# Mutating an antibody Fv against a Cytophagia glyoxalase

The target is a glyoxalase from Cytophagia: MQNTLETSPAEQIQNELLRPILKSQNGLILALFRHYLTKHKFNFARSSPEDQSVFIDHTLKKDQKFKNLMIGIIVGHFSAAQWQRYAPHEEELNRRIATMLIKRIDSQKAQLMG

The starting heavy chain (HC) and light chain (LC), each numbered sequentially, are: VH: QVQLQESGAELVRPGASVKLSCKASGYTFTDSHMNWVKQRPGQGLEWIGNINPSNGNTNYNQKFKDKATLTVDKSSNTAYIQLSSPTSEDSAVYYCTRLGLKNSYWGQGTTLTVSA VL: DIQLTQSPALMSASPGEKVTMTCSASSSVLLMYWYQQKPRSSPKPWIYLTDYLQSGVPARFSGSGSGTSYSLTISSMEAEDAATYYCQQDYDTQITFGGGTKLELK

Predicted structure:
Amino acid sequence: MQNTLETSPAEQIQNELLRPILKSQNGLILALFRHYLTKHKFNFARSSPEDQSVFIDHTLKKDQKFKNLMIGIIVGHFSAAQWQRYAPHEEELNRRIATMLIKRIDSQKAQLMG
Amino acid sequence: QVQLQESGAELVRPGASVKLSCKASGYTFTDSHMNWVKQRPGQGLEWIGNINPSNGNTNYNQKFKDKATLTVDKSSNTAYIQLSSPTSEDSAVYYCTRLGLKNSYWGQGTTLTVSA
Amino acid sequence: DIQLTQSPALMSASPGEKVTMTCSASSSVLLMYWYQQKPRSSPKPWIYLTDYLQSGVPARFSGSGSGTSYSLTISSMEAEDAATYYCQQDYDTQITFGGGTKLELK
């Protein structure tokens, strides 16, 4: 029985690999989301703050093509060894990446108003 | 809780300009566009246009751009629709509505009757 | 402007029957919304973001579709489902509604 608060493989990978990569790729993440808004003619600036958050969440959960693109950007920074650590936990870690992307974009949605 | 309270029923003569109101409460009025929708008896819903309360900018359905003028009063959280030169074809129920991606809110409608 | 065509304009169903109505867009849209309206009442939000049920909407309802083709389905008709249903889109500066599908109880 593994009873740890911070040593699970998925949590270690999240803290050691995912968080730093998300921070380093912040500019690209926002640029890609901005492009998505333009491509689909979604007027983010006319939407309420509530609707902006609803749209961000919906997009990263339901648009599989876009979700996979964004996950691929993050995972693309892995070495082969890091990929080997990630692969057994892929399903859980991809859910964590999507959640972190949603939070990151949502906390900066004011930058998407221009 | 979000509420949209519309003005009472109106009976007007053809050509007599009319102004209907919609008072919003329960949310920050300037956060969302206010939409107006027309429904003639036994007929479907027609979007007239909307207005951004924060800056007064409007978008109109081309069909209504010479008929309707949308305004807001930010101090009273009230949206207005003014109909110019009403005819019997303008007799309808007029709804104000906040159309959101998840939550949409509708007023109860104002019945406008245009009769000679 | 994106035009929405609902089909059929009028339909009826017996209790227990599966009901499907469609909404076709003149050009591709990202999301579709559905409203239920009964006589002398404001339209009620029913389905949002194409396939999410509004609070209080029975689980027998579902929405689906993408691009230009969307549908609302009732898995088993009940008497209270008799109403007019409207689809709606808002992905440009122009909001449009479909013409409505009136659903009657047999």

All structures and effects on binding here are computed rather than measured, and reflect how a structure prediction model judges the interface.

## LC Leu49 to Pro

LC Leu49, in CDR-L2, rests against target His58. What happens with proline in its place?

The mutation is predicted to be severely damaging, and the starting design remains the parent sequence. No reliable bound arrangement emerges. Proline probably gives up the reach to the histidine while straining the loop's backbone.

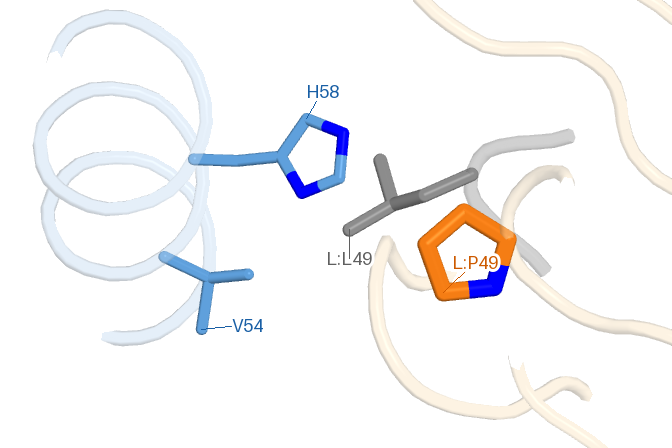
LC Leu49 to Pro beside target Val54 and His58, with the old side chain gray, the new one orange and target residues blue. Dashes in these pictures mark polar contacts in a single prediction; the text counts only contacts that most of the models share.

## LC Leu30 to Ser and LC Asp92 to Lys

LC Leu30 (CDR-L1) lies against target His40 and Phe55, while LC Asp92 (CDR-L3) makes a backbone hydrogen bond to target Arg46. How do serine and lysine, respectively, fare together?

Predicted binding is far weaker, and the Fv cannot be placed with confidence. Serine may leave the aromatic rings uncovered, or lysine may repel the arginine, but this step cannot separate the two.

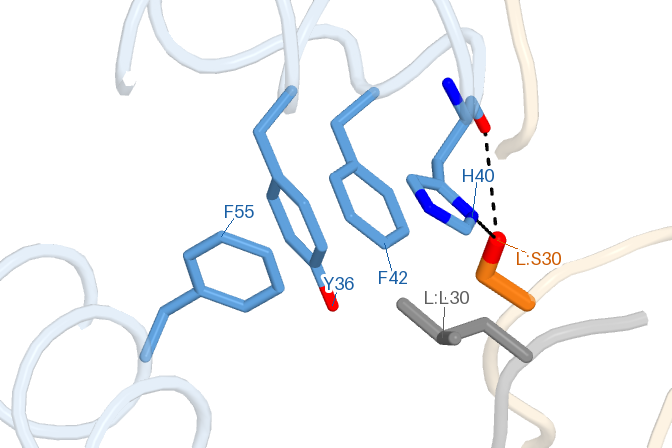
LC Leu30 to Ser, with target Tyr36, His40, Phe42 and Phe55.

## HC Asp31 to Leu

HC Asp31, in CDR-H1, touches target Pro49. How does a nonpolar leucine compare?

It is computed to be unfavorable. The pose is uncertain, so no contacts are available to explain why.

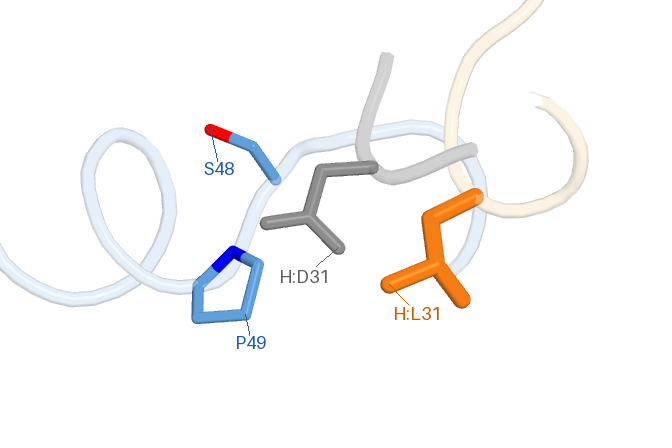
HC Asp31 to Leu, near target Ser48 and Pro49.

## LC Leu49 to Phe and LC Tyr52 to Ser

In CDR-L2, LC Leu49 meets target His58 and LC Tyr52 meets target Lys62. What if the first becomes phenylalanine and the second serine?

The pair is predicted to be tolerated, with no clear gain, so the parent sequence stays. LC Phe49 spreads across target Val54, Phe55 and His58, while LC Ser52 makes no lasting contact. A salt bridge forms between LC Asp90 and target Arg46, but those from HC Arg98 to target Glu50 and from LC Asp51 to target Lys62 disappear. Gains and losses may cancel.

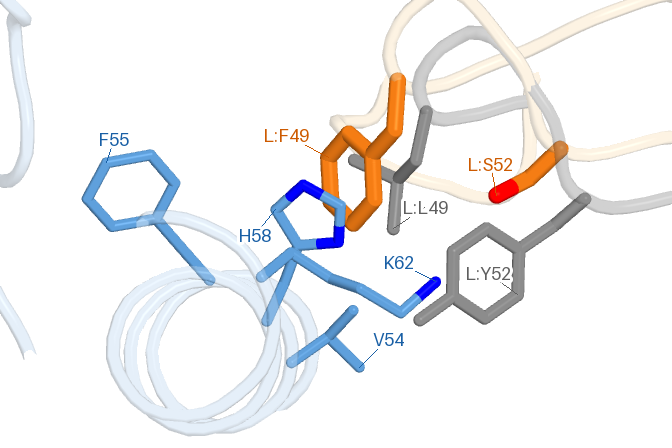
LC Leu49 to Phe and LC Tyr52 to Ser, with target Val54, Phe55, His58 and Lys62.

## HC Lys102 to Arg

HC Lys102, in CDR-H3, leans on target Val54. Does arginine, with the same charge, behave differently?

Predicted binding is about the same, and the mutation is not kept. Arginine retains that contact and adds a salt bridge to target Asp51. Losses elsewhere may offset this, including the hydrogen bond from HC His33 to target Arg46 and the bridge from HC Arg98 to target Glu50.

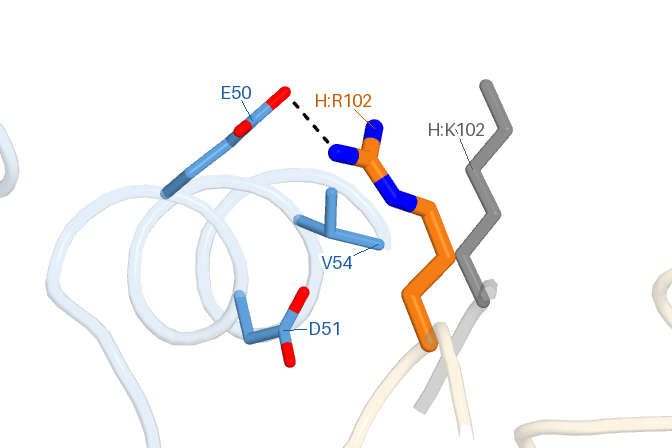
HC Lys102 to Arg, beside target Glu50, Asp51 and Val54.

## HC Ser32 to Leu

HC Ser32, in CDR-H1, only grazes target Ser48. What does the larger leucine do here?

The computed effect is strongly unfavorable, with no dependable pose. The position may have too little room for a bulky side chain.

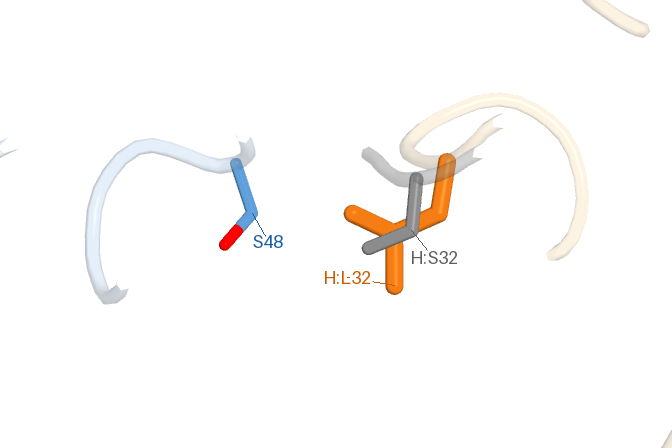
HC Ser32 to Leu, next to target Ser48.

## LC Leu49 to Gln

What follows when LC Leu49, the CDR-L2 partner of target His58, becomes a polar glutamine?

Predicted binding is much weaker, and the model settles on no clear complex. Alongside the proline and phenylalanine results, this suggests that this patch of target helix prefers a sizable hydrophobic side chain.

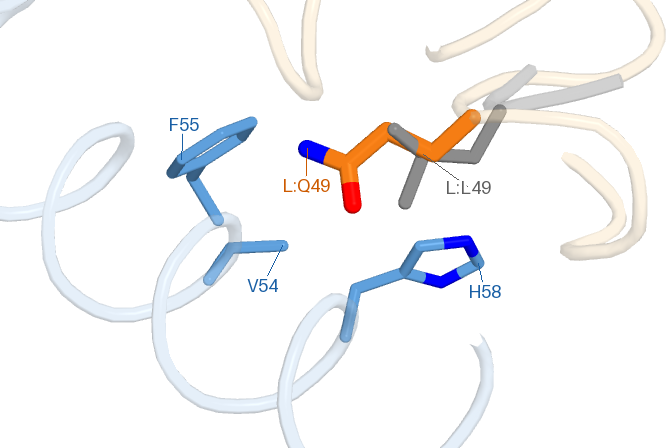
LC Leu49 to Gln, with target Val54, Phe55 and His58.

## HC Asp31 to Ile

HC Asp31 still touches target Pro49 in the parent sequence. How does isoleucine fare there?

This mutation is predicted to be tolerated but offers no clear advantage, so aspartate stays. HC Ile31 contacts target Ser48 instead. The negative charge seems dispensable, though the contacts do not explain why isoleucine and leucine differ.

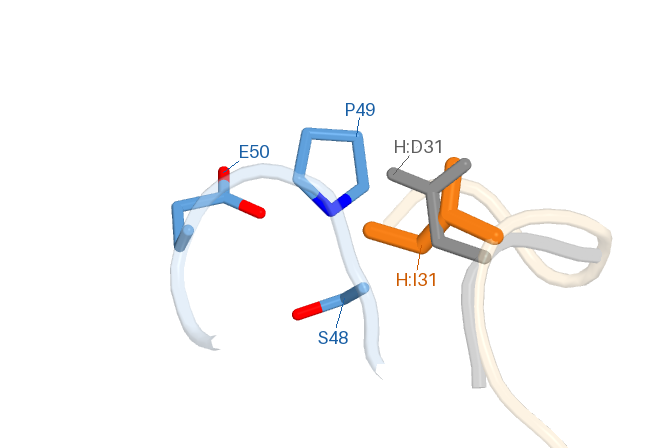
HC Asp31 to Ile, near target Ser48, Pro49 and Glu50.

## LC Leu31 to Asn

LC Leu31, in CDR-L1, also sits against target His58. What is the effect of asparagine, similar in shape but polar?

The change is predicted to be damaging, and the Fv's placement becomes uncertain. An amide is costly to strip of water and probably covers the histidine ring less well.

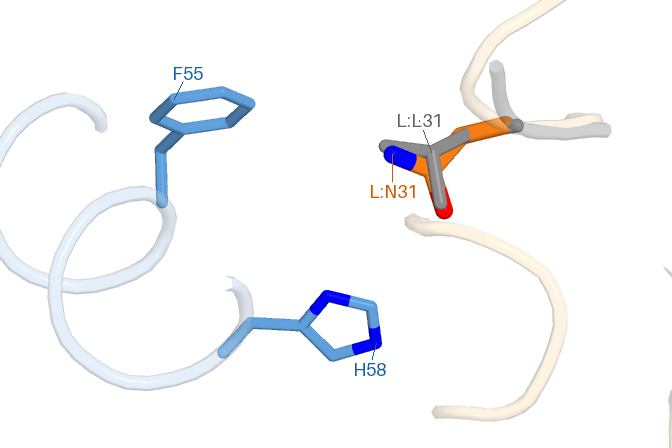
LC Leu31 to Asn, with target Phe55 and His58.

## HC Ser32 to Arg and LC Leu30 to Ser

HC Ser32 brushes target Ser48, and LC Leu30 covers target His40 and Phe55. What comes of arginine at the first and serine at the second?

Together they are computed to be highly unfavorable, leaving no trustworthy pose. Crowding in CDR-H1 and lost hydrophobic contact in CDR-L1 both fit earlier steps, although neither mutation is tested alone.

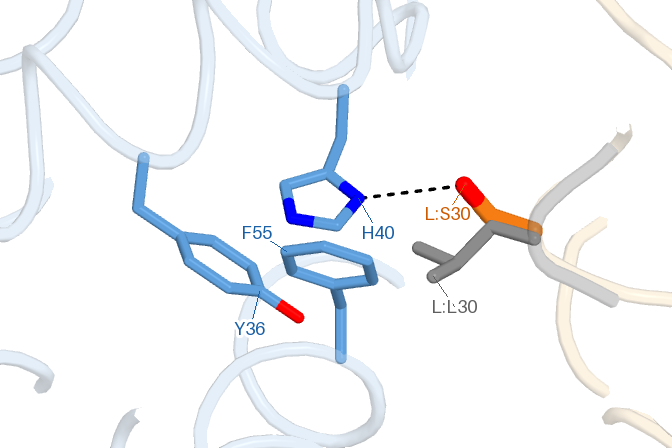
LC Leu30 to Ser, beside target Tyr36, His40 and Phe55.

## HC His33 to Tyr and HC Leu101 to Pro

HC His33 (CDR-H1) touches target Arg46 and hydrogen-bonds to its backbone. HC Leu101 (CDR-H3) nestles among target Phe42, Asp51 and Phe55, with a backbone hydrogen bond to that aspartate. How do tyrosine and proline, respectively, compare?

The pair is predicted to be advantageous, and this design becomes the parent sequence. HC Tyr33 lies against target Ala45 and Arg46, bonding backbone to backbone with the latter. HC Pro101 keeps leucine's neighbors and adds target Ser47, but loses the hydrogen bond. The HC Lys102 backbone now bonds to target Asp51, and HC Arg98 trades its bridge with target Glu50 for a hydrogen bond to target Ser48. A closer fit along the target's Ala45 to Ser48 stretch may be responsible, but neither mutation can be credited alone.

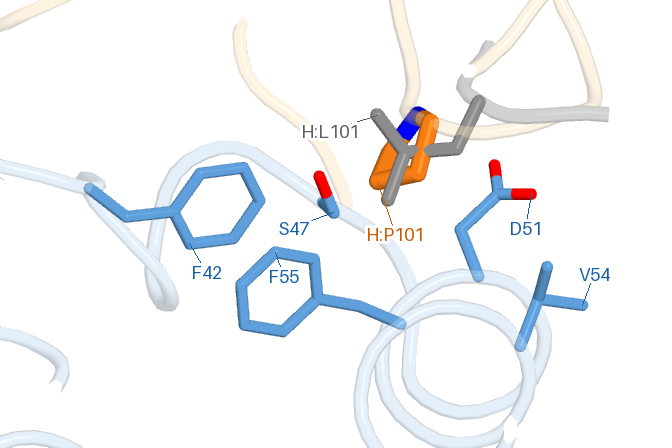
HC Leu101 to Pro, among target Phe42, Ser47, Asp51, Val54 and Phe55.

## LC Tyr52 to Arg

In the new parent sequence, LC Tyr52 hydrogen-bonds to target His58 and rests on both it and target Lys62. What does arginine do in this spot?

Predicted binding becomes far weaker, with no convincing pose. Since serine was tolerated here in an earlier pair, placing a positive charge beside the lysine may matter more than losing the ring.

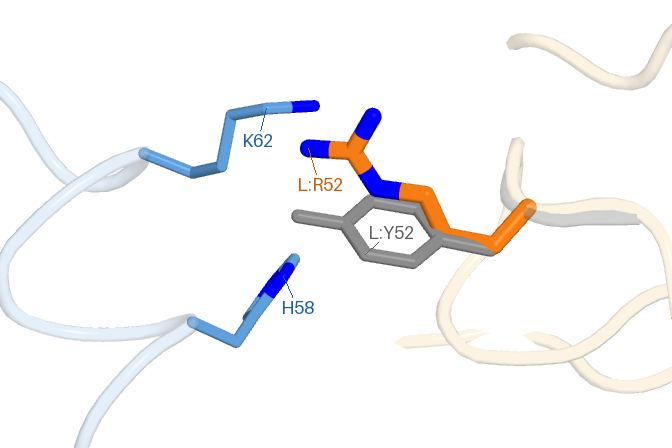
LC Tyr52 to Arg overlaid on the parent's pose, with target His58 and Lys62.

## LC Asp92 to Asn

LC Asp92 now holds target Lys41 through packing, a salt bridge and a bond between backbones, and keeps its backbone hydrogen bond to target Arg46. How does neutral asparagine compare?

It is predicted to be very damaging, and the complex cannot be modelled reliably. Negative charge probably suits this basic patch, a reading consistent with the earlier pair that put lysine here.

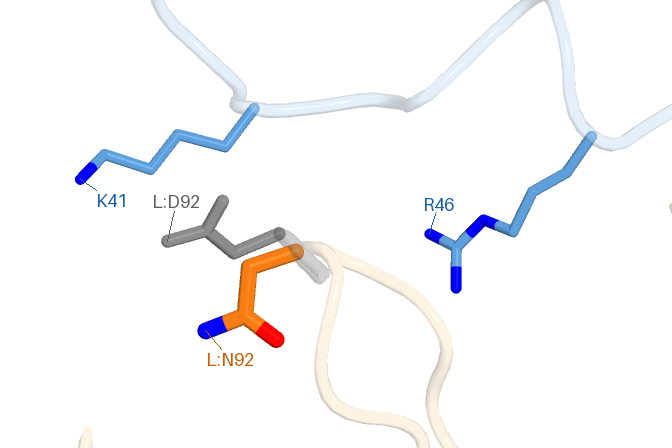
LC Asp92 to Asn overlaid on the parent's pose, with target Lys41 and Arg46.

## LC Tyr91 to Arg

LC Tyr91, in CDR-L3, contacts target His40 and Lys41. What happens when it becomes arginine?

The mutation is computed to be favorable and joins the parent sequence. LC Arg91 lies against target Lys41, bringing like charges close, and LC Asp92 loses its salt bridge to that lysine. These contacts do not explain the gain. They do suggest that the aspartate's value goes beyond that particular bridge.

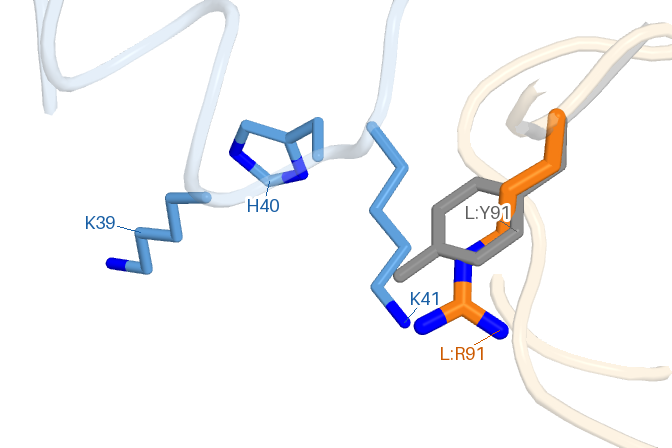
LC Tyr91 to Arg, near target Lys39, His40 and Lys41.

## HC Pro101 to Ile

HC Pro101 currently touches target Ser47, Asp51 and Phe55. How does isoleucine fare at this CDR-H3 position?

Predicted binding is stronger, and the mutation is kept. HC Ile101 contacts only target Asp51, but regains the backbone hydrogen bond to it. Restoring the backbone NH that proline lacks is a plausible reason.

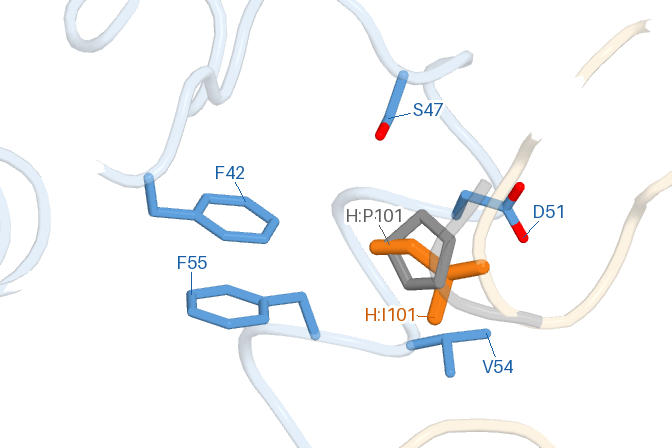
HC Pro101 to Ile, with target Phe42, Ser47, Asp51, Val54 and Phe55.

## HC His33 to Tyr, HC Leu101 to Ile and LC Tyr91 to Arg combined

The best design carries these three mutations, and its predicted binding is far stronger than that of the start, with a confidently modelled interface.

Its sequence is: VH: QVQLQESGAELVRPGASVKLSCKASGYTFTDSYMNWVKQRPGQGLEWIGNINPSNGNTNYNQKFKDKATLTVDKSSNTAYIQLSSPTSEDSAVYYCTRLGIKNSYWGQGTTLTVSA VL: DIQLTQSPALMSASPGEKVTMTCSASSSVLLMYWYQQKPRSSPKPWIYLTDYLQSGVPARFSGSGSGTSYSLTISSMEAEDAATYYCQQDRDTQITFGGGTKLELK

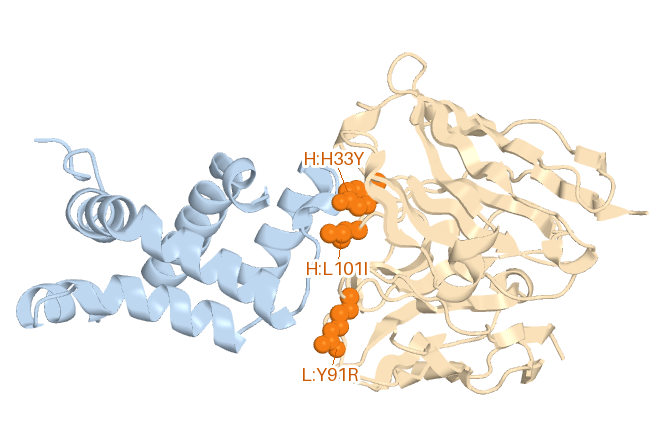
The final complex, with the target pale blue, the binder pale orange and side chains that differ from the start as orange spheres.

What does this target want from a binder? The predictions favor sizable hydrophobic side chains at LC 30, 31 and 49 to cover target His40, Phe55 and His58, with LC Tyr52 extending the contact to target Lys62. Around target Arg46 they favor HC Tyr33 and LC Ile95 for packing, LC Asp90 for a salt bridge, and aspartate at LC 92, which also engages target Lys41. Of these, LC Asp90 and Ile95 are never varied, and HC Tyr33 is introduced only in a pair. Arginine is preferred to tyrosine at LC 91, for unclear reasons.

At target Asp51, the predictions favor backbone hydrogen bonds from HC 101 to 103, with isoleucine over proline at HC 101. They weigh against bulk at HC 32, leucine at HC 31, proline at LC 49, polar replacements for the LC leucines, arginine at LC 52 and removal of the acid at LC 92.